# Shaping a nanobody against a VOC family protein

A tryptophan on a β-strand marks the binding site on this target, a VOC family protein from an Alphaproteobacteria bacterium. Histidines and tyrosines share the strands with it, and a helix bearing both acidic and hydrophobic side chains borders them. All structures and changes in binding here are computationally predicted, not measured.

Target sequence: MARIKHIALVTDDPAKTAEFYKQHFGLTELYRRPTDTGEKGVWLSDGYIYFAILKYGTGDAPKLGPGQTSDLRGIHHIGFQVDDIQETAAALEAAGVQPAPMDRSRPREVRPMGPPSEAVNLKYLGPDAVHFDVRQRGWDEAIELGMDRYELTPANEKAAE

Starting nanobody: EVQLVESGGGLVQPGGSLTLSCAASGFTVDKYASAWYRQAPGKKRELVAGITQSGMTNYMDSVKGRFTISRDNAKNSVYLQMNSLRAEDTAVYYCATVFIDGDNPYKVWGQGTLVTVSS

Predicted complex (target, then binder):
């Protein structure tokens, strides 16, 4: 059975947007990717959802679907975690579901020599050209590092109390 | 070409200490979250300790106060200092780093290093 495990939100300022969700909802920061001019992305989680907060620029044009422009803001795609990506990919292909546009720097996996690996992230267009991702593994493992059953403690933040 | 190579495993008596090392190549270790996992025979691989990109650490309950994860950016390495070792710490220990490909994570593993705690 599939689970919704991933949400990607596009914004002008990932650091500021991430702080809003951390401050008001207590989400845990898993990772951030800075650029020379600011944050390109911040990744958060509630312990279940892998929540990407992204900035798209001109280099991200291949990630835009029909009717989208470089000023896109808001939810860009959702991700489904599936038990068997090979079976899911075959069923989507048989149903005529179209692959989503991909970043030119990462080859789209259109026709593998064998079945898709468990680590592969497949991208599709759903009804109304809504982007979605399909993965078997990766999201839970990334959350586990930041949302382990233990309390997170900064390495040098031993309590002043 | 991203690679992680563990070292420092071996045979040690209960109460002893070991330092595991994870040498990274093909990337800068402080840009990503890293972790140590272990797998004992017949058991699932379990997270032992993690260090986030920002340096926040996390430990499983049974190792808190005994194990310390650290990162040395100059040596591009992640370490696990293991003190007060017990028989139940016997396992193959794996280093892992979580990368982001686009907006999605994937994990790269080392080959593992065996730790045996036996009198």
């Amino acid at each position: 059975m599939a689970r919704i495990k991933h949400i990607a939100l596009v914004t002008d300022d990932p650091a500021k947007t991430a702080e809003f969700y951390k401050q008001h909802f207590g989400l845990t920061e898993l990772y951030r990717r800075p650029t020379d001019t600011g944050e390109k992305g911040v990744w958060l989680s509630d312990g279940y959802i892998y929540f990407a907060i992204l900035k798209y620029g001109t280099g991200d044009a291949p990630k835009l679907g029909p009717g989208q422009t470089s000023d896109l803001r808001g939810i860009h795609h959702i991700g489904f975690q599936v038990d068997d990506i090979q079976e899911t990919a075959a069923a989507l292909e048989a149903a005529g579901v179209q692959p989503a546009p991909m970043d030119r720097s990462r080859p789209r996996e259109v026709r593998p020599m064998g079945p898709p690996s468990e680590a592969v992230n497949l991208k599709y267009l759903g009804p109304d050209a809504v982007h979605f991702d399909v993965r078997q593994r990766g999201w839970d493992e990334a959350i586990e590092l930041g949302m382990d059953r233990y309390e997170l403690t900064p390495a040098n933040e031993k309590a002043a109390e | 070409e991203v690679q992680l190579v563990e070292s420092g495993g071996g045979l040690v008596q209960p109460g002893g200490s070991l330092t595991l090392s994870c040498a990274a190549s093909g990337f800068t270790v402080d840009k990503y979250a890293s972790a140590w996992y272990r797998q004992a025979p017949g058991k699932k691989r379990e997270l032992v300790a993690g260090i986030t990109q920002s340096g926040m650490t996390n430990y499983m309950d049974s190792v808190k106060g005994r194990f310390t994860i650290s990162r040395d950016n100059a040596k591009n390495s992640v370490y696990l200092q293991m003190n007060s070792l017990r028989a139940e710490d016997t396992a193959v220990y794996y280093c892992a780093t979580v990368f982001i490909d686009g907006d999605n994570p994937y994990k790269v593993w080392g080959q593992g290093t065996l730790v045996t705690v036996s009198s």

Residues are numbered sequentially along each chain, not by an antibody convention. In the starting model, the binder's CDR3 reaches target W43, H6, H77 and W139. Binder Y32 and Q53 lie against target Y31, while binder A35, L47 and V98 meet L145 on the target's helix. Each mutant is compared with the parent, the best design up to that point.

## 1. I to D at position 100

Changing I to D at position 100 in CDR3 is disfavored by the calculation. The parent's I100 rests against target Y31, R33 and W43 and forms a backbone hydrogen bond to R33, whereas the mutant cannot be placed reliably. Aspartate might seem a good partner for the arginine, but it probably cannot replace a branched hydrocarbon against the aromatic rings. The parent is kept.

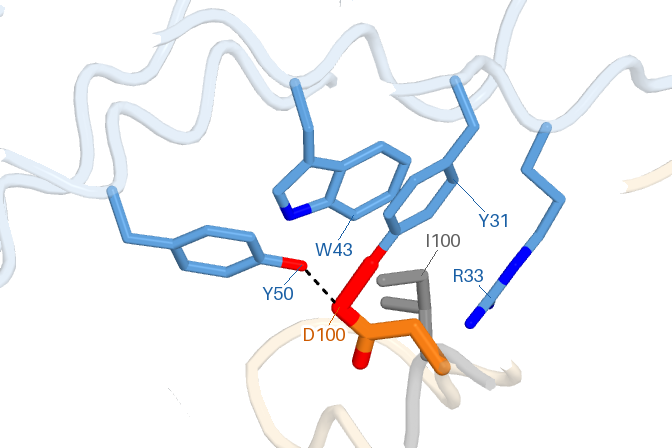
I to D at position 100, with the old side chain in gray, the new one in orange, and target Y31, R33, W43 and Y50 in blue. The close-ups each come from a single predicted structure, whose polar contacts are dashed; a bond that most other predictions lack is treated as absent in the text.

## 2. M to D at position 56 and D to E at position 103

This mutant combines M to D at position 56 with D to E at position 103, and it ranks worse. In the parent, M56 in CDR2 touches target L152 and T153. D103 in CDR3 hydrogen-bonds to target H6 and H77 and forms a salt bridge with K123. No dependable binding mode emerges for the mutant, so either lost methionine packing or the longer acid could be responsible.

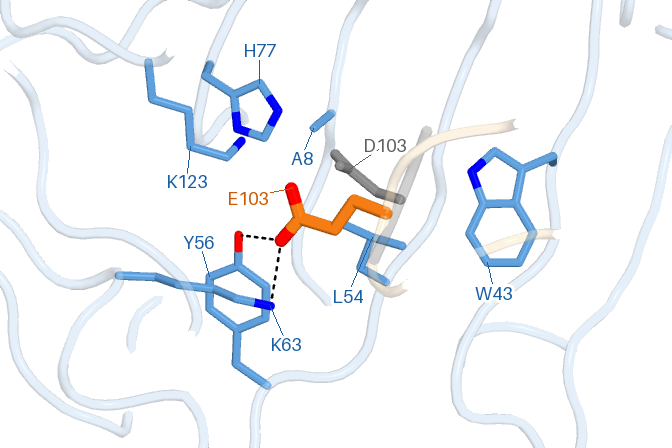
D to E at position 103, among target residues including W43, L54, H77 and K123.

## 3. K to H at position 31 and D to E at position 101

Together, K to H at position 31 and D to E at position 101 come out ahead in the prediction. Position 31 in CDR1 only grazes target Y31 with either side chain. In CDR3, E101 gives up the aspartate's salt bridge to target R106 and just brushes R111.

The binder also shifts, bringing its V2 against target V110 and its T52 and M56 against target D148, while its N104 loses a hydrogen bond to target H6. The benefit may lie in this repositioning, though neither edit can be credited alone. Both enter the parent.

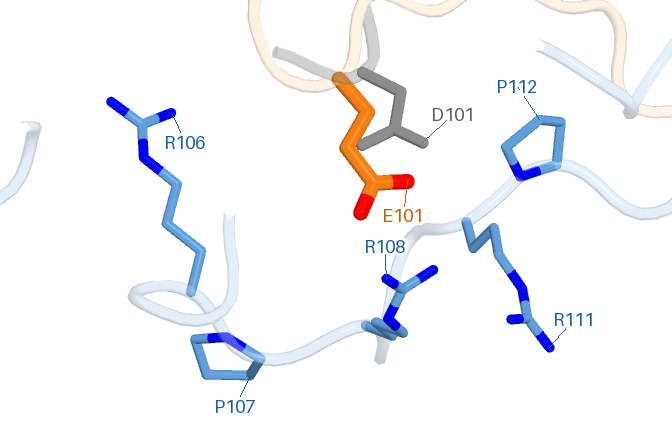
D to E at position 101, with target residues including R106, R108 and R111.

## 4. D to V at position 103

The edit of D to V at position 103 is predicted to be strongly deleterious. The parent's D103 hydrogen-bonds to target H6 and H77, bonds through its backbone to W43, and touches L54. With valine, the calculation finds no convincing complex. The edit removes a negative charge near target D133, but losing the oxygens that engage the histidines probably costs much more.

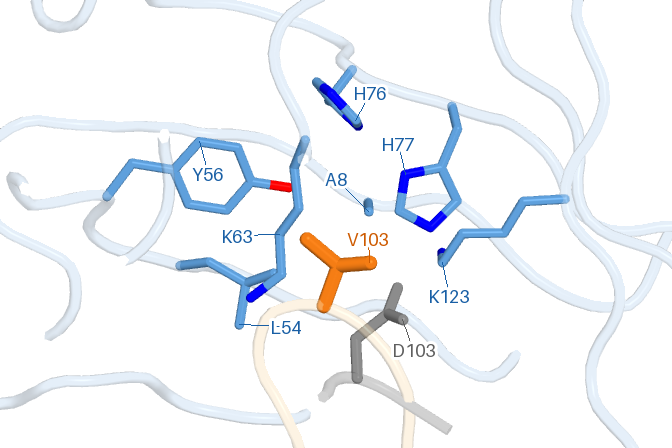
D to V at position 103, with target residues including L54, H76, H77 and K123.

## 5. S to D at position 54 and Y to F at position 106

With S to D at position 54 and Y to F at position 106, the mutant ranks far worse. In the parent, S54 in CDR2 hydrogen-bonds to target D148, and Y106 in CDR3 lies against target V110 and R111. The mutant's placement is uncertain. Repulsion between the new aspartate and target D148 is plausible, but the missing tyrosine hydroxyl may also matter.

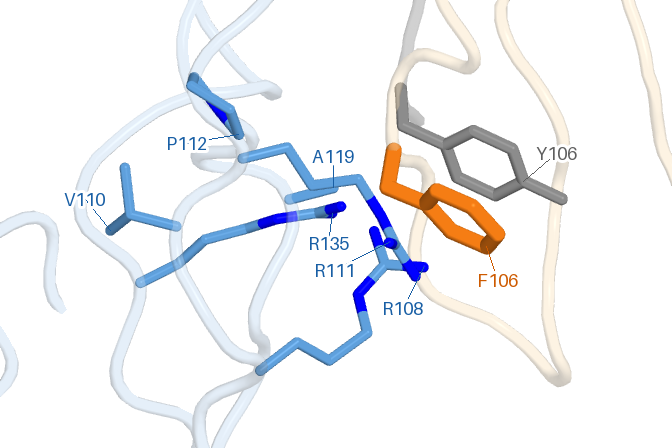
Y to F at position 106, with target residues including V110, R111 and R135.

## 6. N to P at position 58 and D to G at position 103

The pairing of N to P at position 58 with D to G at position 103 comes out behind in the prediction. The parent's N58, in CDR2, skims target M147 and D148. The mutant docks differently, with P58 on target Y31 and G103 making no lasting contact. Glycine has no side chain to reach the target histidines, and proline restricts the backbone, so either could unsettle the original arrangement.

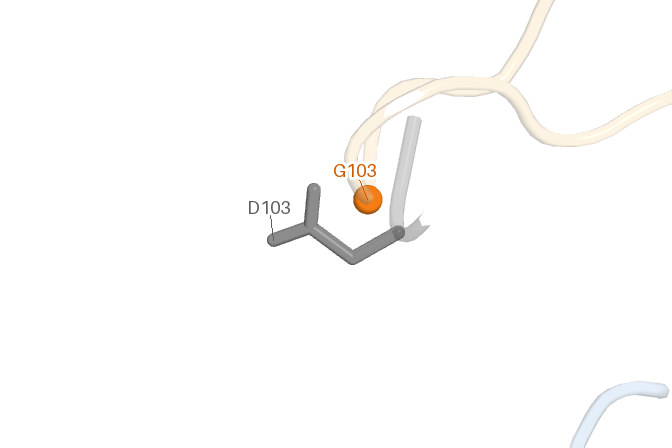
D to G at position 103, with the parent overlaid on the new pose and no target residue near enough to draw.

## 7. T to L at position 52

The single edit of T to L at position 52 is favored by the calculation. In CDR2, T52 touches target G146 and D148 and hydrogen-bonds to the latter, whereas L52 settles against target L145. Burying one leucine against another may repay the lost hydrogen bond.

The binder shifts as well. Its framework Y37 now touches and hydrogen-bonds to target E144, and its N58 bonds to the backbone of target L145. Binder V2, A33 and M56 lose their respective contacts with target V110, L145 and D148. This mutant becomes the parent.

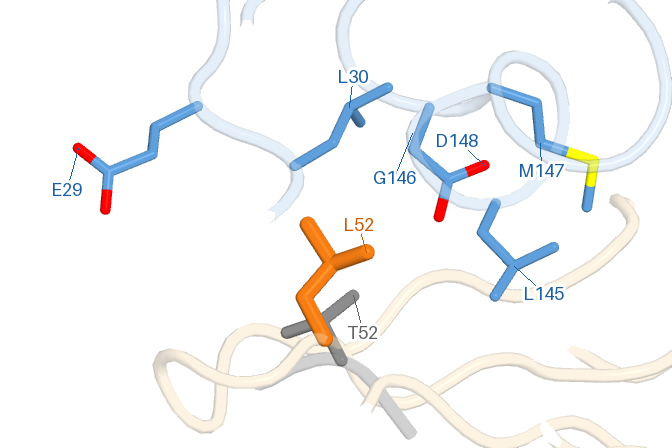
T to L at position 52, with target residues including L30, L145, G146 and D148.

## 8. H to D at position 31 and T to N at position 57

Combining H to D at position 31 with T to N at position 57 is predicted to be beneficial. D31, like the histidine, only grazes target Y31. In CDR2, N57 loses the threonine's faint contact with target D148. Binder L52 now also reaches target L30, but the edited residues' own contacts do not explain the gain. Both edits are carried forward.

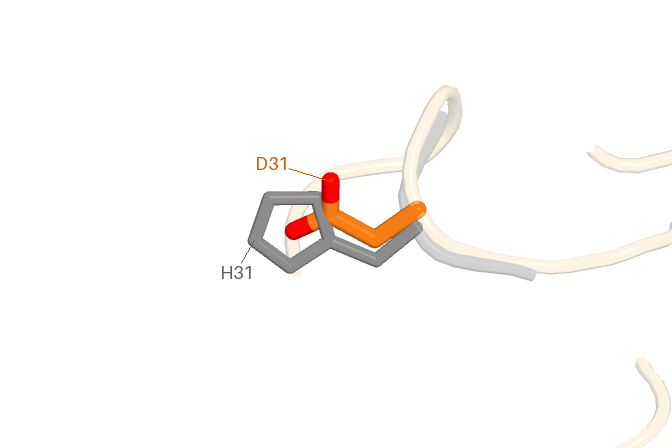
H to D at position 31, with no target residue close enough to show.

## 9. D to S at position 103 and N to R at position 104

Made together, D to S at position 103 and N to R at position 104 are strongly disfavored by the calculation. In the parent, D103 engages the target histidines, and its CDR3 neighbor N104 hydrogen-bonds to target H6, N121, D133 and W139. The mutant takes another orientation, in which S103 bonds to target R3 and R104 has no stable partner. Serine may be too short for the original network, and arginine too bulky.

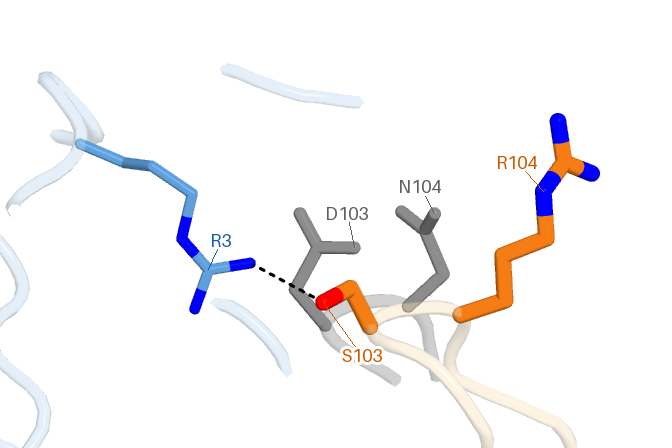
D to S at position 103 and N to R at position 104, with target R3 and the parent overlaid on the new pose.

## 10. N to D at position 104 and P to L at position 105

A mutant carrying N to D at position 104 and P to L at position 105 ranks far worse. D104 trades the asparagine's hydrogen bonds for a salt bridge to target R106. L105 keeps the proline's contacts with target Y50, R135, W139 and A142, and adds G138.

As the binder shifts, its D103 loses the backbone bond to target W43, and its Y37 and N58 lose their packing against target E144 and G146. A further acid near target D133 may be unwelcome, although losing proline's rigidity could also contribute.

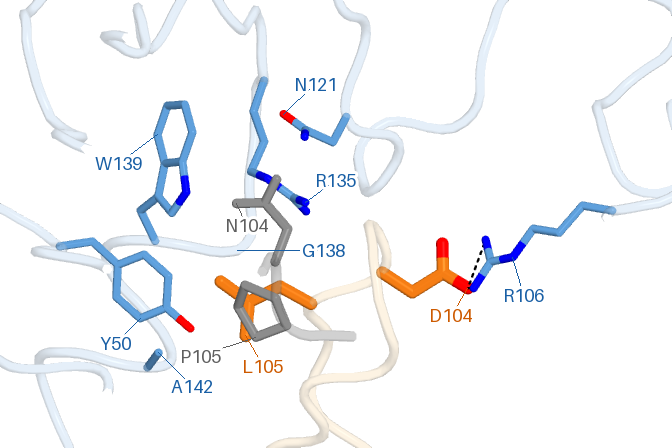
N to D at position 104 and P to L at position 105, with target residues including Y50, R106, N121 and W139.

## 11. D to L at position 103

On its own, D to L at position 103 comes out far behind in the prediction. The parent's aspartate nestles against target W43, A52 and L54, which might appear to suit leucine. Yet the mutant adopts a different binding mode, with L103 against target R3. As with valine, the likely problem is that a hydrocarbon cannot hydrogen-bond to the histidines.

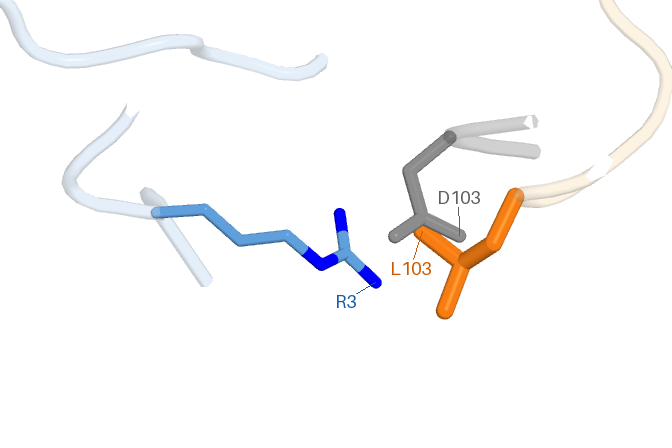
D to L at position 103 beside target R3, with the parent overlaid on the new pose.

## 12. Y to I at position 32 and Q to R at position 53

The edits Y to I at position 32 and Q to R at position 53 are jointly predicted to be highly deleterious. The parent's Y32 in CDR1 and Q53 in CDR2 both lean on target Y31, and Q53 hydrogen-bonds to the backbone of target R32. The mutant yields no trustworthy complex. It may miss the aromatic ring, or suffer from placing a positive charge near target R32.

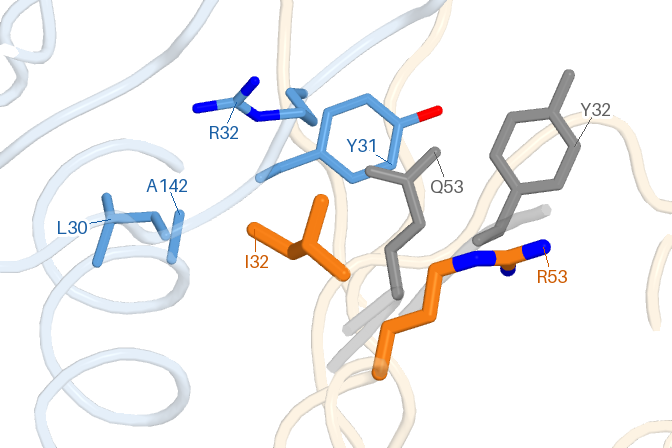
Y to I at position 32 and Q to R at position 53, with target L30, Y31, R32 and A142.

## 13. P to L at position 105 and V to L at position 108

Introducing P to L at position 105 and V to L at position 108 makes the design rank far worse. The parent's P105 fits against target Y50, W139 and A142, while V108, also in CDR3, has no persistent target contact. The mutant cannot be docked with confidence. Proline may help hold the loop's shape, but an effect of L108 within the nanobody cannot be excluded.

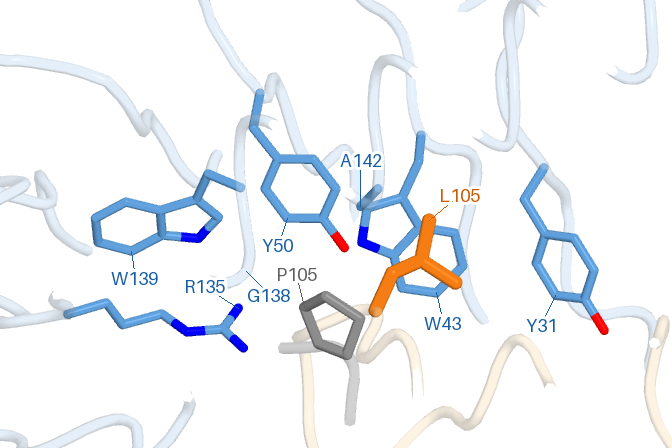
P to L at position 105, with target residues including Y50, R135, W139 and A142.

## 14. Q to L at position 53 and V to L at position 98

The combination of Q to L at position 53 and V to L at position 98 is heavily disfavored by the calculation. In the parent, Q53 bonds to the backbone of target R32, and V98 in CDR3 touches target L145. No reliable arrangement is found for the mutant. Leucine lacks the glutamine's amide, and at position 98 its extra bulk may crowd the target helix.

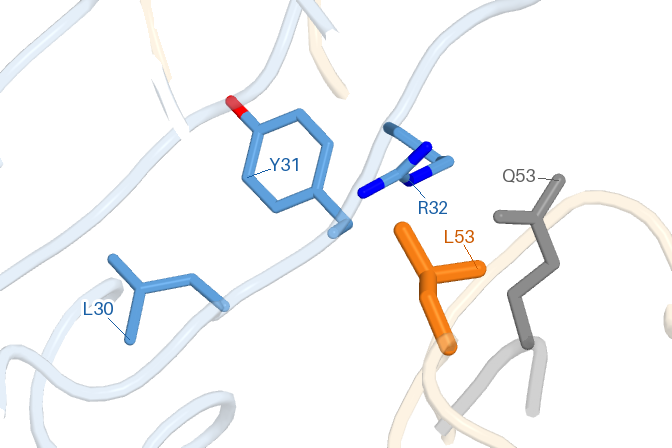
Q to L at position 53, with target L30, Y31 and R32.

## 15. N to P at position 58 and I to T at position 100

With N to P at position 58 and I to T at position 100, the design falls far behind in the prediction. The parent's N58 bonds to the backbone of target E144 and touches G146 and M147, while I100 covers target Y31, R33 and W43. The mutant is reoriented, with P58 on target Y31 and T100 merely skimming target R137, D140 and E141. Disturbing either the helix contacts or the aromatic patch could account for this.

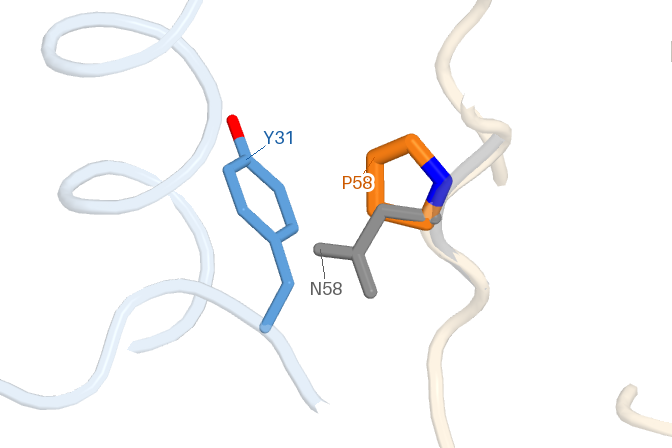
N to P at position 58 beside target Y31, with the parent overlaid on the new pose.

## 16. E to Y at position 101 and D to T at position 103

Changing E to Y at position 101 and D to T at position 103 is predicted to be very deleterious. The parent's E101 has no consistent target partner, whereas D103 bonds to target H6, H77 and W43. The mutant's binding mode is unresolved. Losing the aspartate is the likelier cause, given the single edits at that position, though the tyrosine is not tested separately.

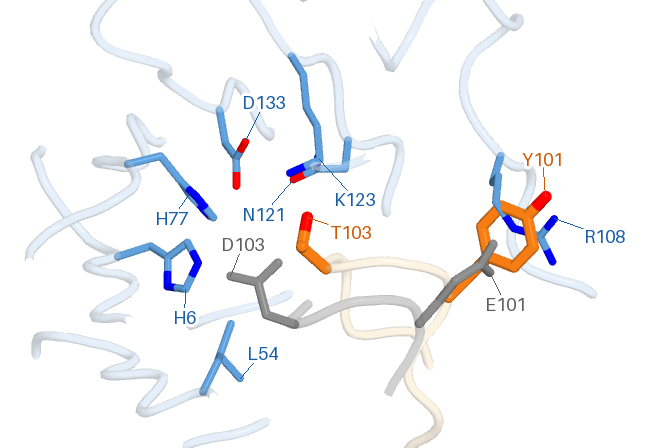
E to Y at position 101 and D to T at position 103, with the mutant overlaid on the parent's pose and target residues including H6, H77, R108 and D133.

## 17. D to S at position 103 and P to L at position 105

The mutant with D to S at position 103 and P to L at position 105 ranks far worse than the parent. It sits differently on the target. S103 keeps none of the aspartate's contacts, and L105 lies against target D140 and E144 instead of Y50, W139 and A142. The loop appears to lose both its polar anchor and its aromatic seat.

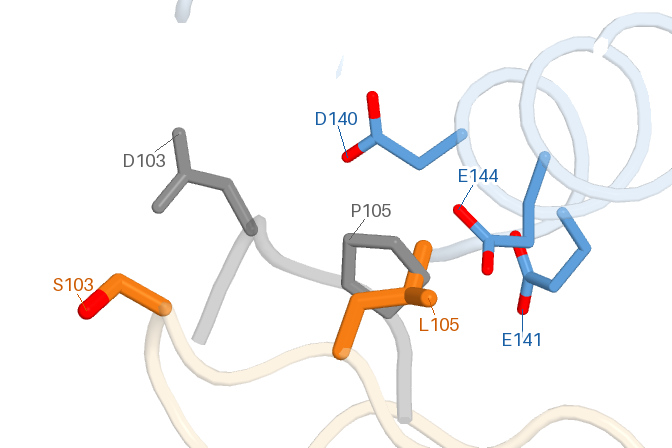
D to S at position 103 and P to L at position 105, with target D140, E141 and E144 and the parent overlaid on the new pose.

## The final design

The best design is mutant 8, which ranks far better than the start in the prediction. Its net edits are K to D at position 31, T to L at position 52, T to N at position 57 and D to E at position 101.

Final sequence: EVQLVESGGGLVQPGGSLTLSCAASGFTVDDYASAWYRQAPGKKRELVAGILQSGMNNYMDSVKGRFTISRDNAKNSVYLQMNSLRAEDTAVYYCATVFIEGDNPYKVWGQGTLVTVSS

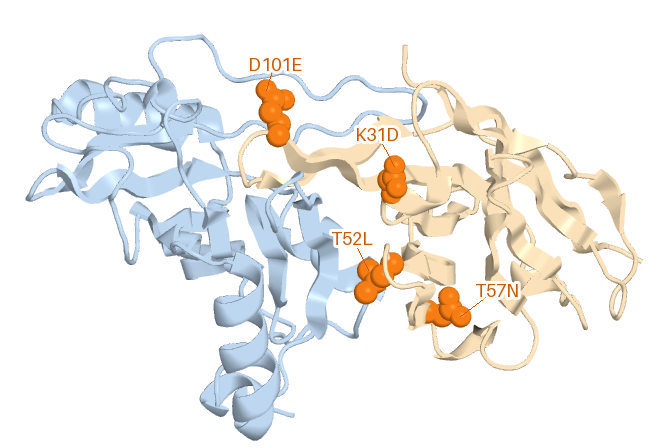
The final complex, with the target in pale blue, the binder in pale orange, and side chains that differ from the start as orange spheres.

## What the target wants from a binder

The predictions favor a CDR3 with a hydrophobic I100 against target Y31, R33 and W43, and an aspartate at position 103 bonded to target H6 and H77. Single edits support both choices, and every mutant that replaces D103 is disfavored, including one that keeps the charge. The models also favor the neutral amide of N104 beside target D133 and the ring of P105 against target Y50 and W139, although that evidence comes from paired edits.

At the target helix, the calculation prefers leucine to threonine at binder position 52, where it joins A35 and V98 around target L145. Binder Y37, N58 and K107 supply polar partners for target E144, while the aromatic Y32 and the amide Q53 flank target Y31. Binder positions 31, 57 and 101 make little direct contact and accept the edits carried forward.

The predictions argue most directly against aspartate at position 100 and hydrophobic side chains at position 103. More tentatively, they disfavor an acid at position 54, proline at position 58, a charge at position 104 and leucine at position 105.